# Fitting an antibody to the helix and strands of Prp

How does an antibody grip a surface where oily side chains lie among charged ones? It has to cover the hydrocarbon while finding partners for the polar groups it takes away from water. That is our problem on the ribosomal-processing cysteine protease Prp from Vagococcus fluvialis.

Here is the target: MIKAIFNIDRNLQHLTTDFTYTIMGHANHGEYGHDIVCAAVSALTASISNELIKSVPEELQEVDFTDGFVRVKLKLPNELILKDTFKVNYSIKLFSMLLGNMKQLSNEYPLNVSFQSDVKINLDELIQDE

And here is the starting antibody Fv: VH: QVQLVQSGAEVKKPGASVKVSCKASGYNFTDHLMHWVRQAPGQGLEYMGWIYPEDGITNYAQKFQGRVTMTRDTSISTVYMEVRRLRSDDTAVYYCATSLPFLAVWGQGTLVTVSS VL: DIVMTQSPSSLSASVGDRVTITCRASQNILSFLHWYQHEPGKAPKLLIYAASNLAGGVTSRFSGSGSGTDFTLTISTLQPEDFATYYCLQQFFSPSTFGGGTKVDIK

The predicted pose of the binder on its target:
């Protein structure tokens, strides 16, 4: 079973939001169906994580990245008076893309992917205008 | 302040077992992998594997599969690494490390000497 | 396992020299390559994470570059405290694997 866990923690005193994803699991002994799902999760997780590391390395607080376990936490400002709006919005879109795709995979492959999220807001509401 | 404090040096005979502890403080212990790395005298760093303290799942490098066991006690924020059926070439300094980020925080190391 | 080929295995240099150390991965590891400094009697110290990012508290004399399979650590102006062994580590494939190390000795 692959577990995909998404968390958001808004720090209103410091005007920042922490975005965390944890994606973990190991190959099922099932050969065909599980291998395809593991490949899809691995490719999506690696691509999005690599983009975050390239585009917002200073905002990454926590990174574990290995086959079978990925945890990434980034801290983004809620307001952009002193920050690059493009980087923040791009990061929120990458997080939203990973979240949405893992949710869809859990719906399509419920025996292979479990999805957990405390994200109760529409992430597009966090996208900031320039 | 993030800290990893390991148990003290050990001397063992071939065929025995050793269990090294690594106590964590200054961060959320269950959220992060704990990695183990060793260095034999005159050799490079050798990656051994990891444990996820939240649920205790482990991943071992192939060389150590079947001889190494990692466990944890979340009540005292401690990870244990045990090597069984010790050989003289298991003589090494053993390190725990955690990712804040990417194996940035290391324990002080534990020398394990295996001699007849 | 992914083989990390680190070169040179050792080098001799003087204070003030520019030093370049390379790692080559046997497969594409994107940017998941980290550099460590290891002095005898101490724990390894993270210098560079994810190919090019300077770790906190590390002097800017250290820099990293590369992606995919070819990676470089550079020490711009060697100082007395930089004589140590340097290791690369890949964390893209399980298990994580270290390079063989590069010992930097005083000339």
């Amino acid at each position: 079973m692959i577990k995909a866990i998404f968390n958001i923690d808004r720090n209103l005193q410091h005007l920042t939001t922490d975005f965390t994803y944890t994606i973990m699991g190991h190959a099922n002994h099932g050969e065909y169906g599980h291998d395809i799902v593991c490949a899809a999760v691995s490719a999506l997780t690696a691509s999005i994580s690599n983009e975050l590391i390239k585009s917002v390395p200073e905002e990454l607080q926590e990174v574990d990245f290995t086959d079978g376990f990925v945890r990434v936490k980034l801290k983004l400002p809620n307001e952009l008076i002193l920050k690059d709006t493009f980087k923040v919005n791009y990061s929120i879109k990458l997080f939203s893309m990973l979240l949405g795709n893992m949710k869809q995979l859990s719906n399509e492959y419920p025996l292979n992917v479990s999805f957990q999220s405390d994200v109760k807001i529409n992430l597009d509401e966090l996208i900031q205008d320039e | 302040q993030v800290q990893l404090v390991q148990s003290g040096a050990e001397v063992k005979k071939p065929g025995a077992s050793v269990k090294v502890s690594c106590k964590a403080s200054g961060y959320n212990f269950t959220d992060h992998l704990m990695h183990w790395v060793r260095q034999a005298p005159g050799q490079g760093l050798e990656y051994m594997g990891w444990i996820y303290p939240e649920d205790g799942i482990t991943n071992y490098a192939q060389k150590f599969q079947g001889r190494v066991t990692m466990t944890r006690d979340t009540s005292i924020s401690t990870v244990y690494m045990e090597v069984r059926r010790l050989r003289s070439d298991d003589t090494a300094v053993y390190y725990c490390a955690t990712s804040l980020p990417f194996l940035a925080v290391w324990g002080q190391g534990t020398l394990v000497t295996v001699s007849s | 396992d992914i083989v990390m080929t680190q070169s040179p295995s050792s080098l001799s240099a003087s204070v003030g020299d520019r030093v370049t150390i390379t790692c080559r991965a046997s497969q594409n590891i994107l940017s998941f390559l980290h550099w460590y400094q290891h002095e005898p009697g101490k724990a390894p110290k993270l210098l560079i994470y994810a190919a090019s990012n300077l770790a906190g508290g590390v002097t800017s004399r250290f820099s990293g570059s590369g992606s995919g399979t070819d990676f470089t650590l550079t020490i711009s102006t060697l100082q007395p405290e930089d004589f140590a062994t340097y290791y690369c580590l890949q964390q893209f494939f399980s298990p994580s694997t270290f390079g063989g190390g590069t010992k930097v000795d005083i000339k």

Every structure and outcome is computed rather than measured, with effects on binding inferred from predicted complexes. H: and L: mark the antibody's heavy and light chains, each numbered sequentially, and residues without a prefix belong to Prp.

## The light chain's face

Trial 1 changes L:asparagine 53 to serine, and the expected effect is neutral. L:Asn53 rests against Pro57, which the shorter serine only grazes, so that contact seems to matter little. The starting design remains the current lead.

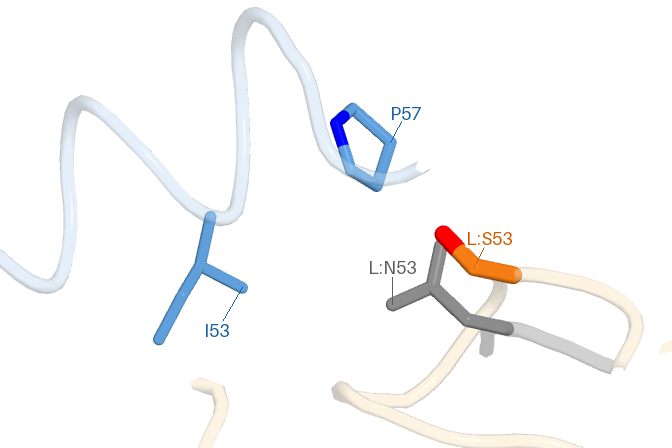
L:asparagine 53 to serine near Ile53 and Pro57, with the old side chain gray, the new one orange and the target's residues blue. Here and below, any dashes link polar atoms that lie close in one sampled model; the discussion ignores those that don't recur across predictions.

In trial 2, L:leucine 30 to lysine is expected to hurt badly. Leucine lies against Asn50 on a Prp helix, while the lysine variant has no reliable docking arrangement. Perhaps a flexible, charged chain is a poor cover for this spot.

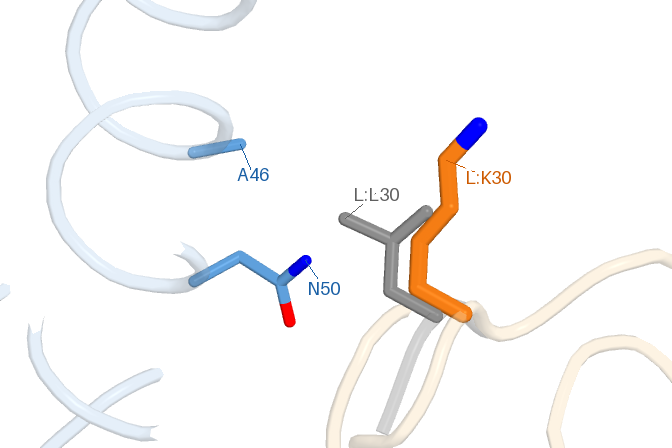
L:leucine 30 to lysine, overlaid on the earlier pose beside Ala46 and Asn50.

Trial 3, L:glutamine 91 to tyrosine, should make little difference. Glutamine skims Phe65 and Thr66. Tyrosine settles against Phe65, but L:Phe32 loses its contact with Ile53, so gain and loss may cancel. The mutation is not kept.

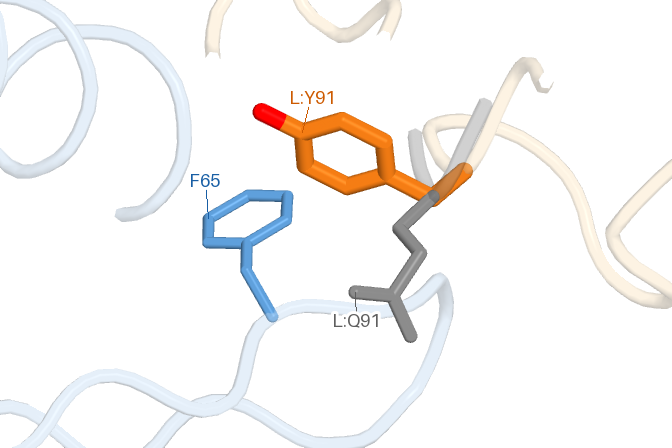
L:glutamine 91 to tyrosine beside Phe65.

Trial 4 takes L:phenylalanine 32 to histidine, which is predicted to hurt greatly. The phenyl ring spans Asn50, Ile53 and Phe65, and with histidine the antibody's placement becomes uncertain. A smaller, more polar ring probably suits this largely oily patch less well.

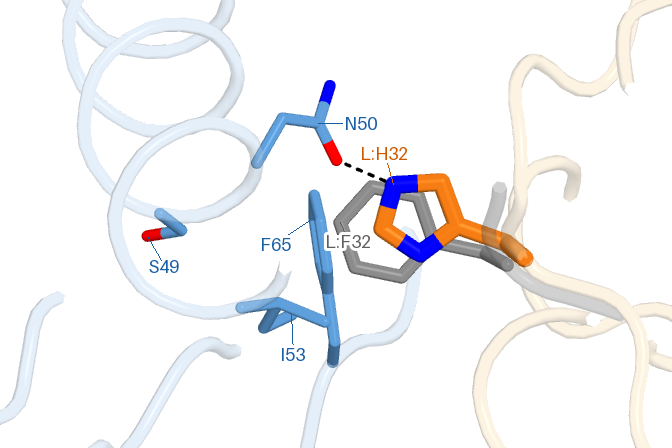
L:phenylalanine 32 to histidine among Ser49, Asn50, Ile53 and Phe65.

With L:serine 96 to glutamine, trial 5 is expected neither to help nor to hurt. Both residues just brush Thr66. A hydrogen bond appears between H:His35 and Asp64 without evident benefit, and the current lead stays.

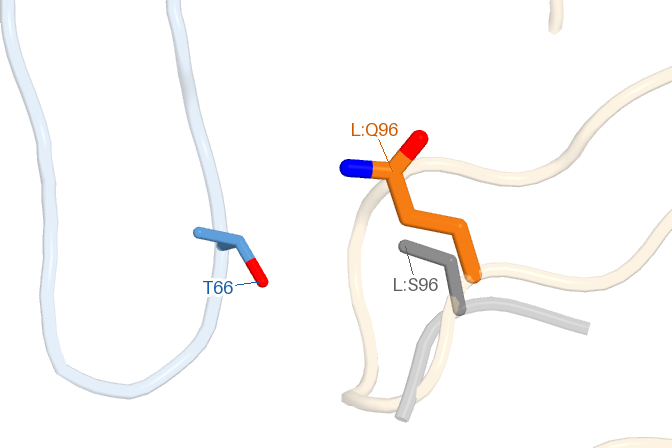
L:serine 96 to glutamine near Thr66.

## The heavy loops along the strands, and their neighbours

Trial 6 pairs H:proline 101 to tyrosine with L:alanine 50 to glutamate, and should hurt severely. The original residues sit against Val63 and Ile53 respectively, while the variant cannot be placed reliably. Tyrosine may crowd the strand, or glutamate may bring charge against hydrocarbon, but we cannot separate the two.

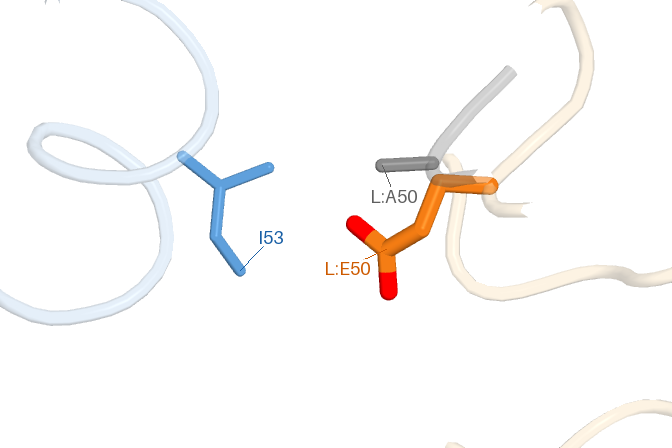
L:alanine 50 to glutamate beside Ile53.

Trial 7 combines H:serine 99 to tyrosine with L:phenylalanine 32 to tyrosine. We expect this to hurt a great deal. H:Ser99 hydrogen-bonds to Asp64, a job a bulky ring may be unable to do, and L:Phe32 acquires a hydroxyl near oily Ile53 and Phe65. Either could explain why no dependable complex emerges.

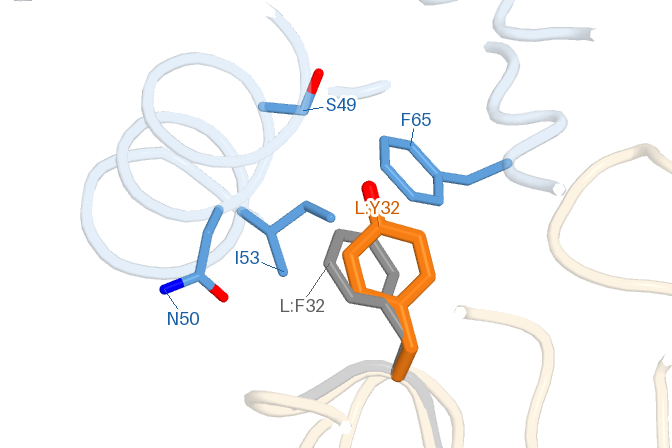
L:phenylalanine 32 to tyrosine, overlaid on the earlier pose with Ser49, Asn50, Ile53 and Phe65.

In trial 8, H:aspartate 31 to leucine and H:tyrosine 52 to methionine are together predicted to hurt sharply. Leucine cannot form aspartate's salt bridge to Arg71, and methionine lacks the ring that lies against Met24 and Phe69. Both are plausible costs, though the variant's own contacts are too uncertain to read.

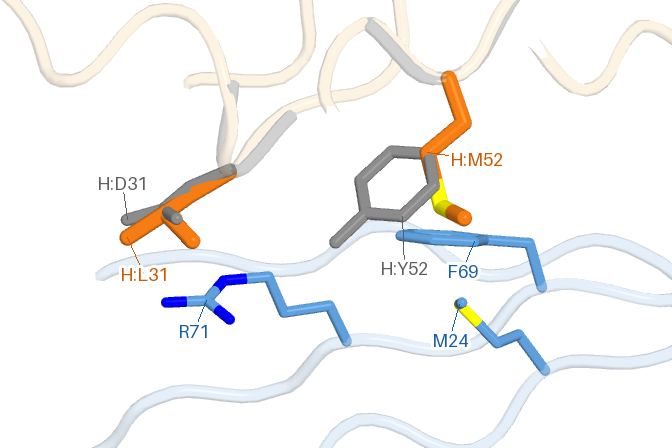
H:aspartate 31 to leucine and H:tyrosine 52 to methionine, overlaid on the earlier pose with Met24, Phe69 and Arg71.

Trial 9 changes H:aspartate 31 to tryptophan and H:aspartate 55 to tyrosine, which should also hurt badly. Arg71 loses its acidic partner, and a large ring replaces a residue that only skirts Met24. With no trustworthy placement, either lost charge or added bulk could be responsible.

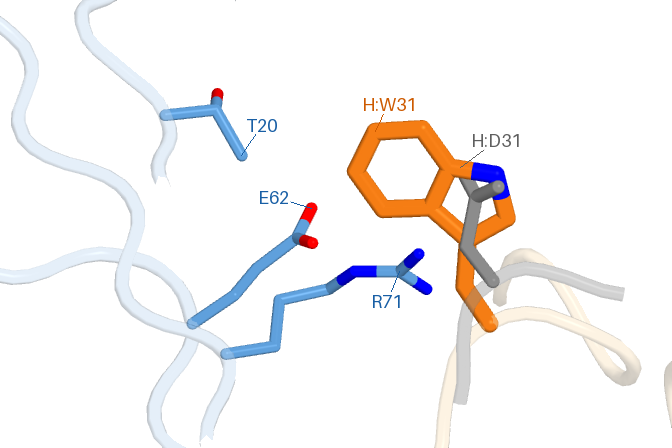
H:aspartate 31 to tryptophan near Thr20, Glu62 and Arg71.

## In and around the CDR1 loops

Trial 10, L:leucine 33 to phenylalanine, is expected to help. Neither residue holds a contact with Prp, yet next door L:Ser31 gains a backbone hydrogen bond to Asn50, and L:Phe32 reaches Ser49. The larger side chain may adjust the loop from behind. This becomes the current lead.

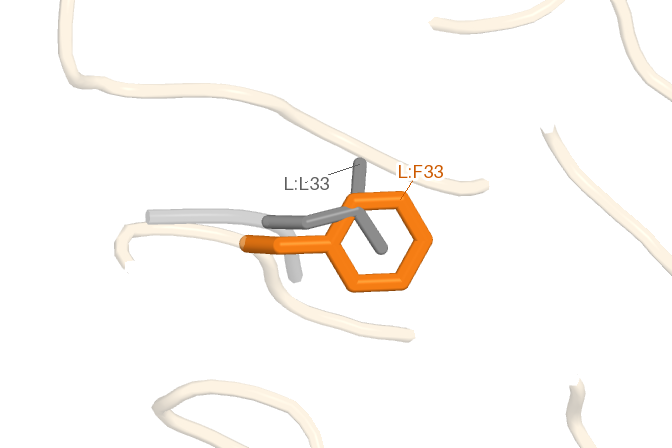
L:leucine 33 to phenylalanine, with no target residue close enough to draw.

Trial 11 adds H:histidine 32 to asparagine and L:phenylalanine 93 to isoleucine, and the prediction is that they help. Histidine hydrogen-bonds to Glu62 and Asp64, whereas asparagine keeps only the bond to Glu62. Isoleucine gives up a glancing touch on Asp67.

Elsewhere, H:Ser99 gains a main-chain hydrogen bond with Val63 and H:Phe102 reaches Leu60, although L:Phe92 leaves Ala46. A closer fit along the strand may be the benefit, but neither mutation can claim it alone. Both are carried forward.

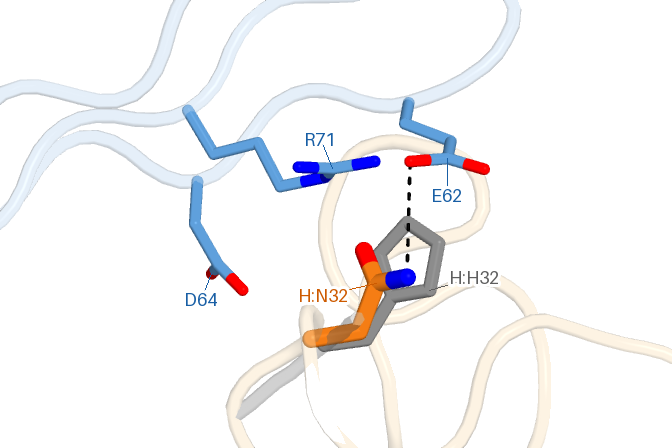
H:histidine 32 to asparagine with Glu62, Asp64 and Arg71.

## The hydrophobic patches and their margins

In trial 12, H:phenylalanine 102 to threonine with L:leucine 30 to tryptophan is expected to hurt heavily. Threonine keeps the main-chain bond to Val63 but loses the ring's packing against Ile53, Leu60 and Val63. Tryptophan touches Ser47 as well as Asn50. The antibody shifts, gaining contacts at Ala46 and Thr66 while losing hydrogen bonds from H:Asn32, H:His35 and H:Ser99. The new packing apparently cannot make up for these losses.

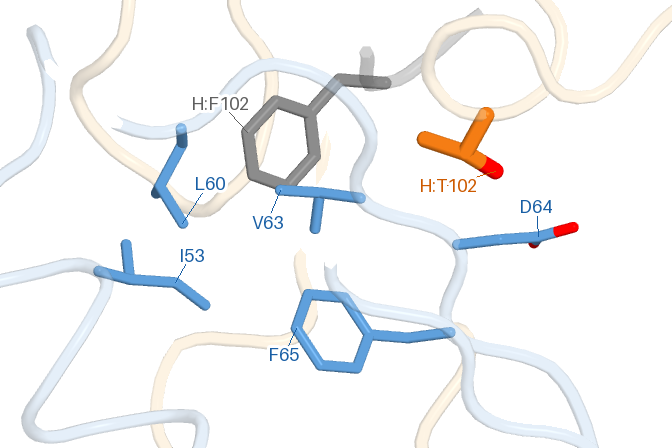
H:phenylalanine 102 to threonine among Ile53, Leu60, Val63, Asp64 and Phe65.

Trial 13 brings H:phenylalanine 102 to methionine together with L:tyrosine 49 to valine, and should likewise hurt greatly. Methionine holds Val63 but misses Ile53 and Leu60. L:Tyr49, a framework residue, leans on Pro57 and hydrogen-bonds to its backbone, while valine does neither. The bond between H:Ser99 and Val63 also goes, so the damage may have several sources.

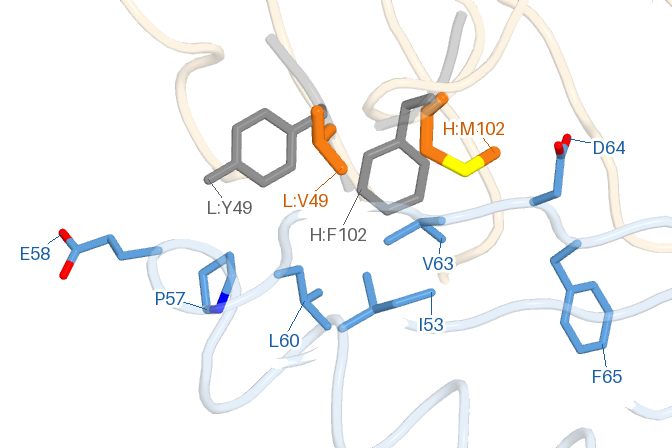
H:phenylalanine 102 to methionine and L:tyrosine 49 to valine around Ile53, Pro57, Leu60 and Val63.

For trial 14, H:tyrosine 52 to glutamate, the expected harm is large. Tyrosine covers Met24 and Phe69, and glutamate leaves the complex without a convincing arrangement. A carboxylate is probably a poor partner for those nonpolar side chains.

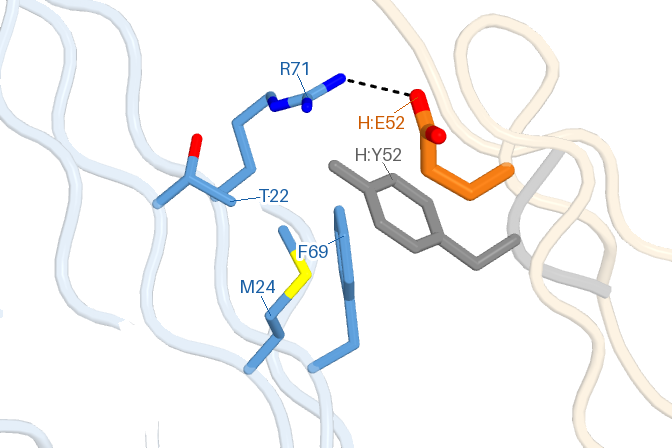
H:tyrosine 52 to glutamate near Thr22, Met24, Phe69 and Arg71.

Trial 15 changes H:isoleucine 57 to alanine and L:serine 96 to threonine, a pair expected to help. Neither position has a lasting contact with Prp before or after, so the contacts do not explain the gain. Both mutations join the current lead.

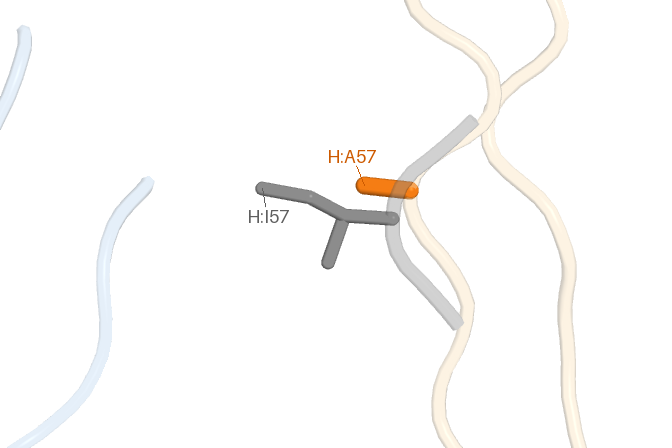
H:isoleucine 57 to alanine, with no target residue near enough to show.

In trial 16, H:phenylalanine 102 to tryptophan is predicted to hurt. Tryptophan retains Ile53, Val63 and the main-chain bond, but loses Leu60, and L:Tyr49 loses its hydrogen bond to Pro57. Every replacement tried here misses Leu60, which suggests that shape matters as well as oiliness.

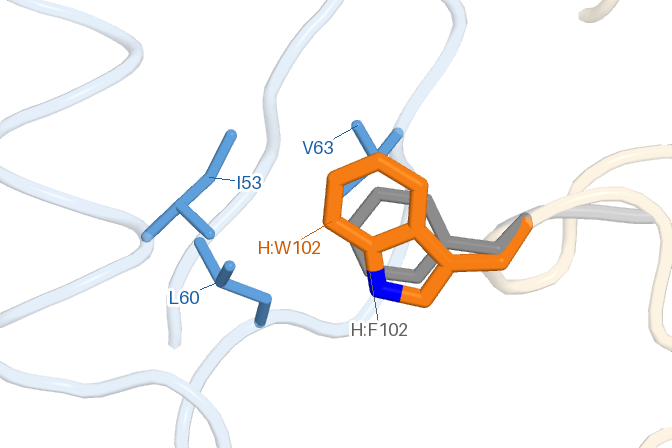
H:phenylalanine 102 to tryptophan beside Ile53, Leu60 and Val63.

Trial 17 pairs L:serine 31 to alanine with L:phenylalanine 32 to leucine, and we expect it to hurt. In the current lead, L:Ser31 only grazes Asn50 and Lys54, as does alanine. Leucine keeps Ile53 and Phe65 but lets go of Ser49 and Asn50, while L:Ser94 loses its bond to Asp67's backbone. Reduced coverage of the helix is a plausible cause, though the alanine may contribute.

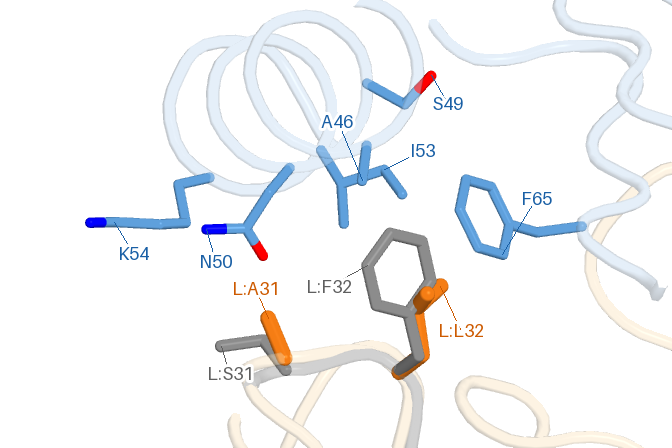
L:serine 31 to alanine and L:phenylalanine 32 to leucine near Ser49, Asn50, Ile53, Lys54 and Phe65.

## The whole interface

The best design comes from trial 15, and its predicted binding is far better than the start's. It carries H:Asn32, H:Ala57, L:Phe33, L:Ile93 and L:Thr96.

Here is its sequence: VH: QVQLVQSGAEVKKPGASVKVSCKASGYNFTDNLMHWVRQAPGQGLEYMGWIYPEDGATNYAQKFQGRVTMTRDTSISTVYMEVRRLRSDDTAVYYCATSLPFLAVWGQGTLVTVSS VL: DIVMTQSPSSLSASVGDRVTITCRASQNILSFFHWYQHEPGKAPKLLIYAASNLAGGVTSRFSGSGSGTDFTLTISTLQPEDFATYYCLQQFISPTTFGGGTKVDIK

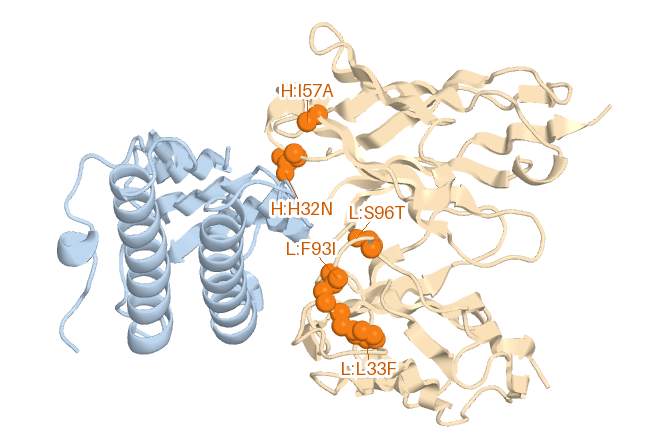
The final complex, with Prp pale blue, the antibody pale orange and side chains that differ from the start as orange spheres.

So what does Prp want? Along its strand, the predictions favor hydrogen-bond partners: H:Asn32 for Glu62, H:His35 and a small H:Ser99 for Asp64, and the backbones of H:Ser99 and H:Phe102 for Val63. Around these, they favor well-fitted rings: H:Phe102 against Ile53, Leu60 and Val63, L:Phe32 between the helix and Phe65, and H:Tyr52 over Met24 and Phe69.

They also favor keeping H:Asp31 beside Arg71, H:Pro101 on the strand and L:Tyr49 on Pro57, although these, like H:Ser99, are changed only in paired mutations. Gains can come from residues that make no steady contact, as L:Phe33 shows. What the predictions disfavor is putting charge in place of L:Leu30 or H:Tyr52, or changing the size or polarity of the two central phenylalanines, H:Phe102 and L:Phe32.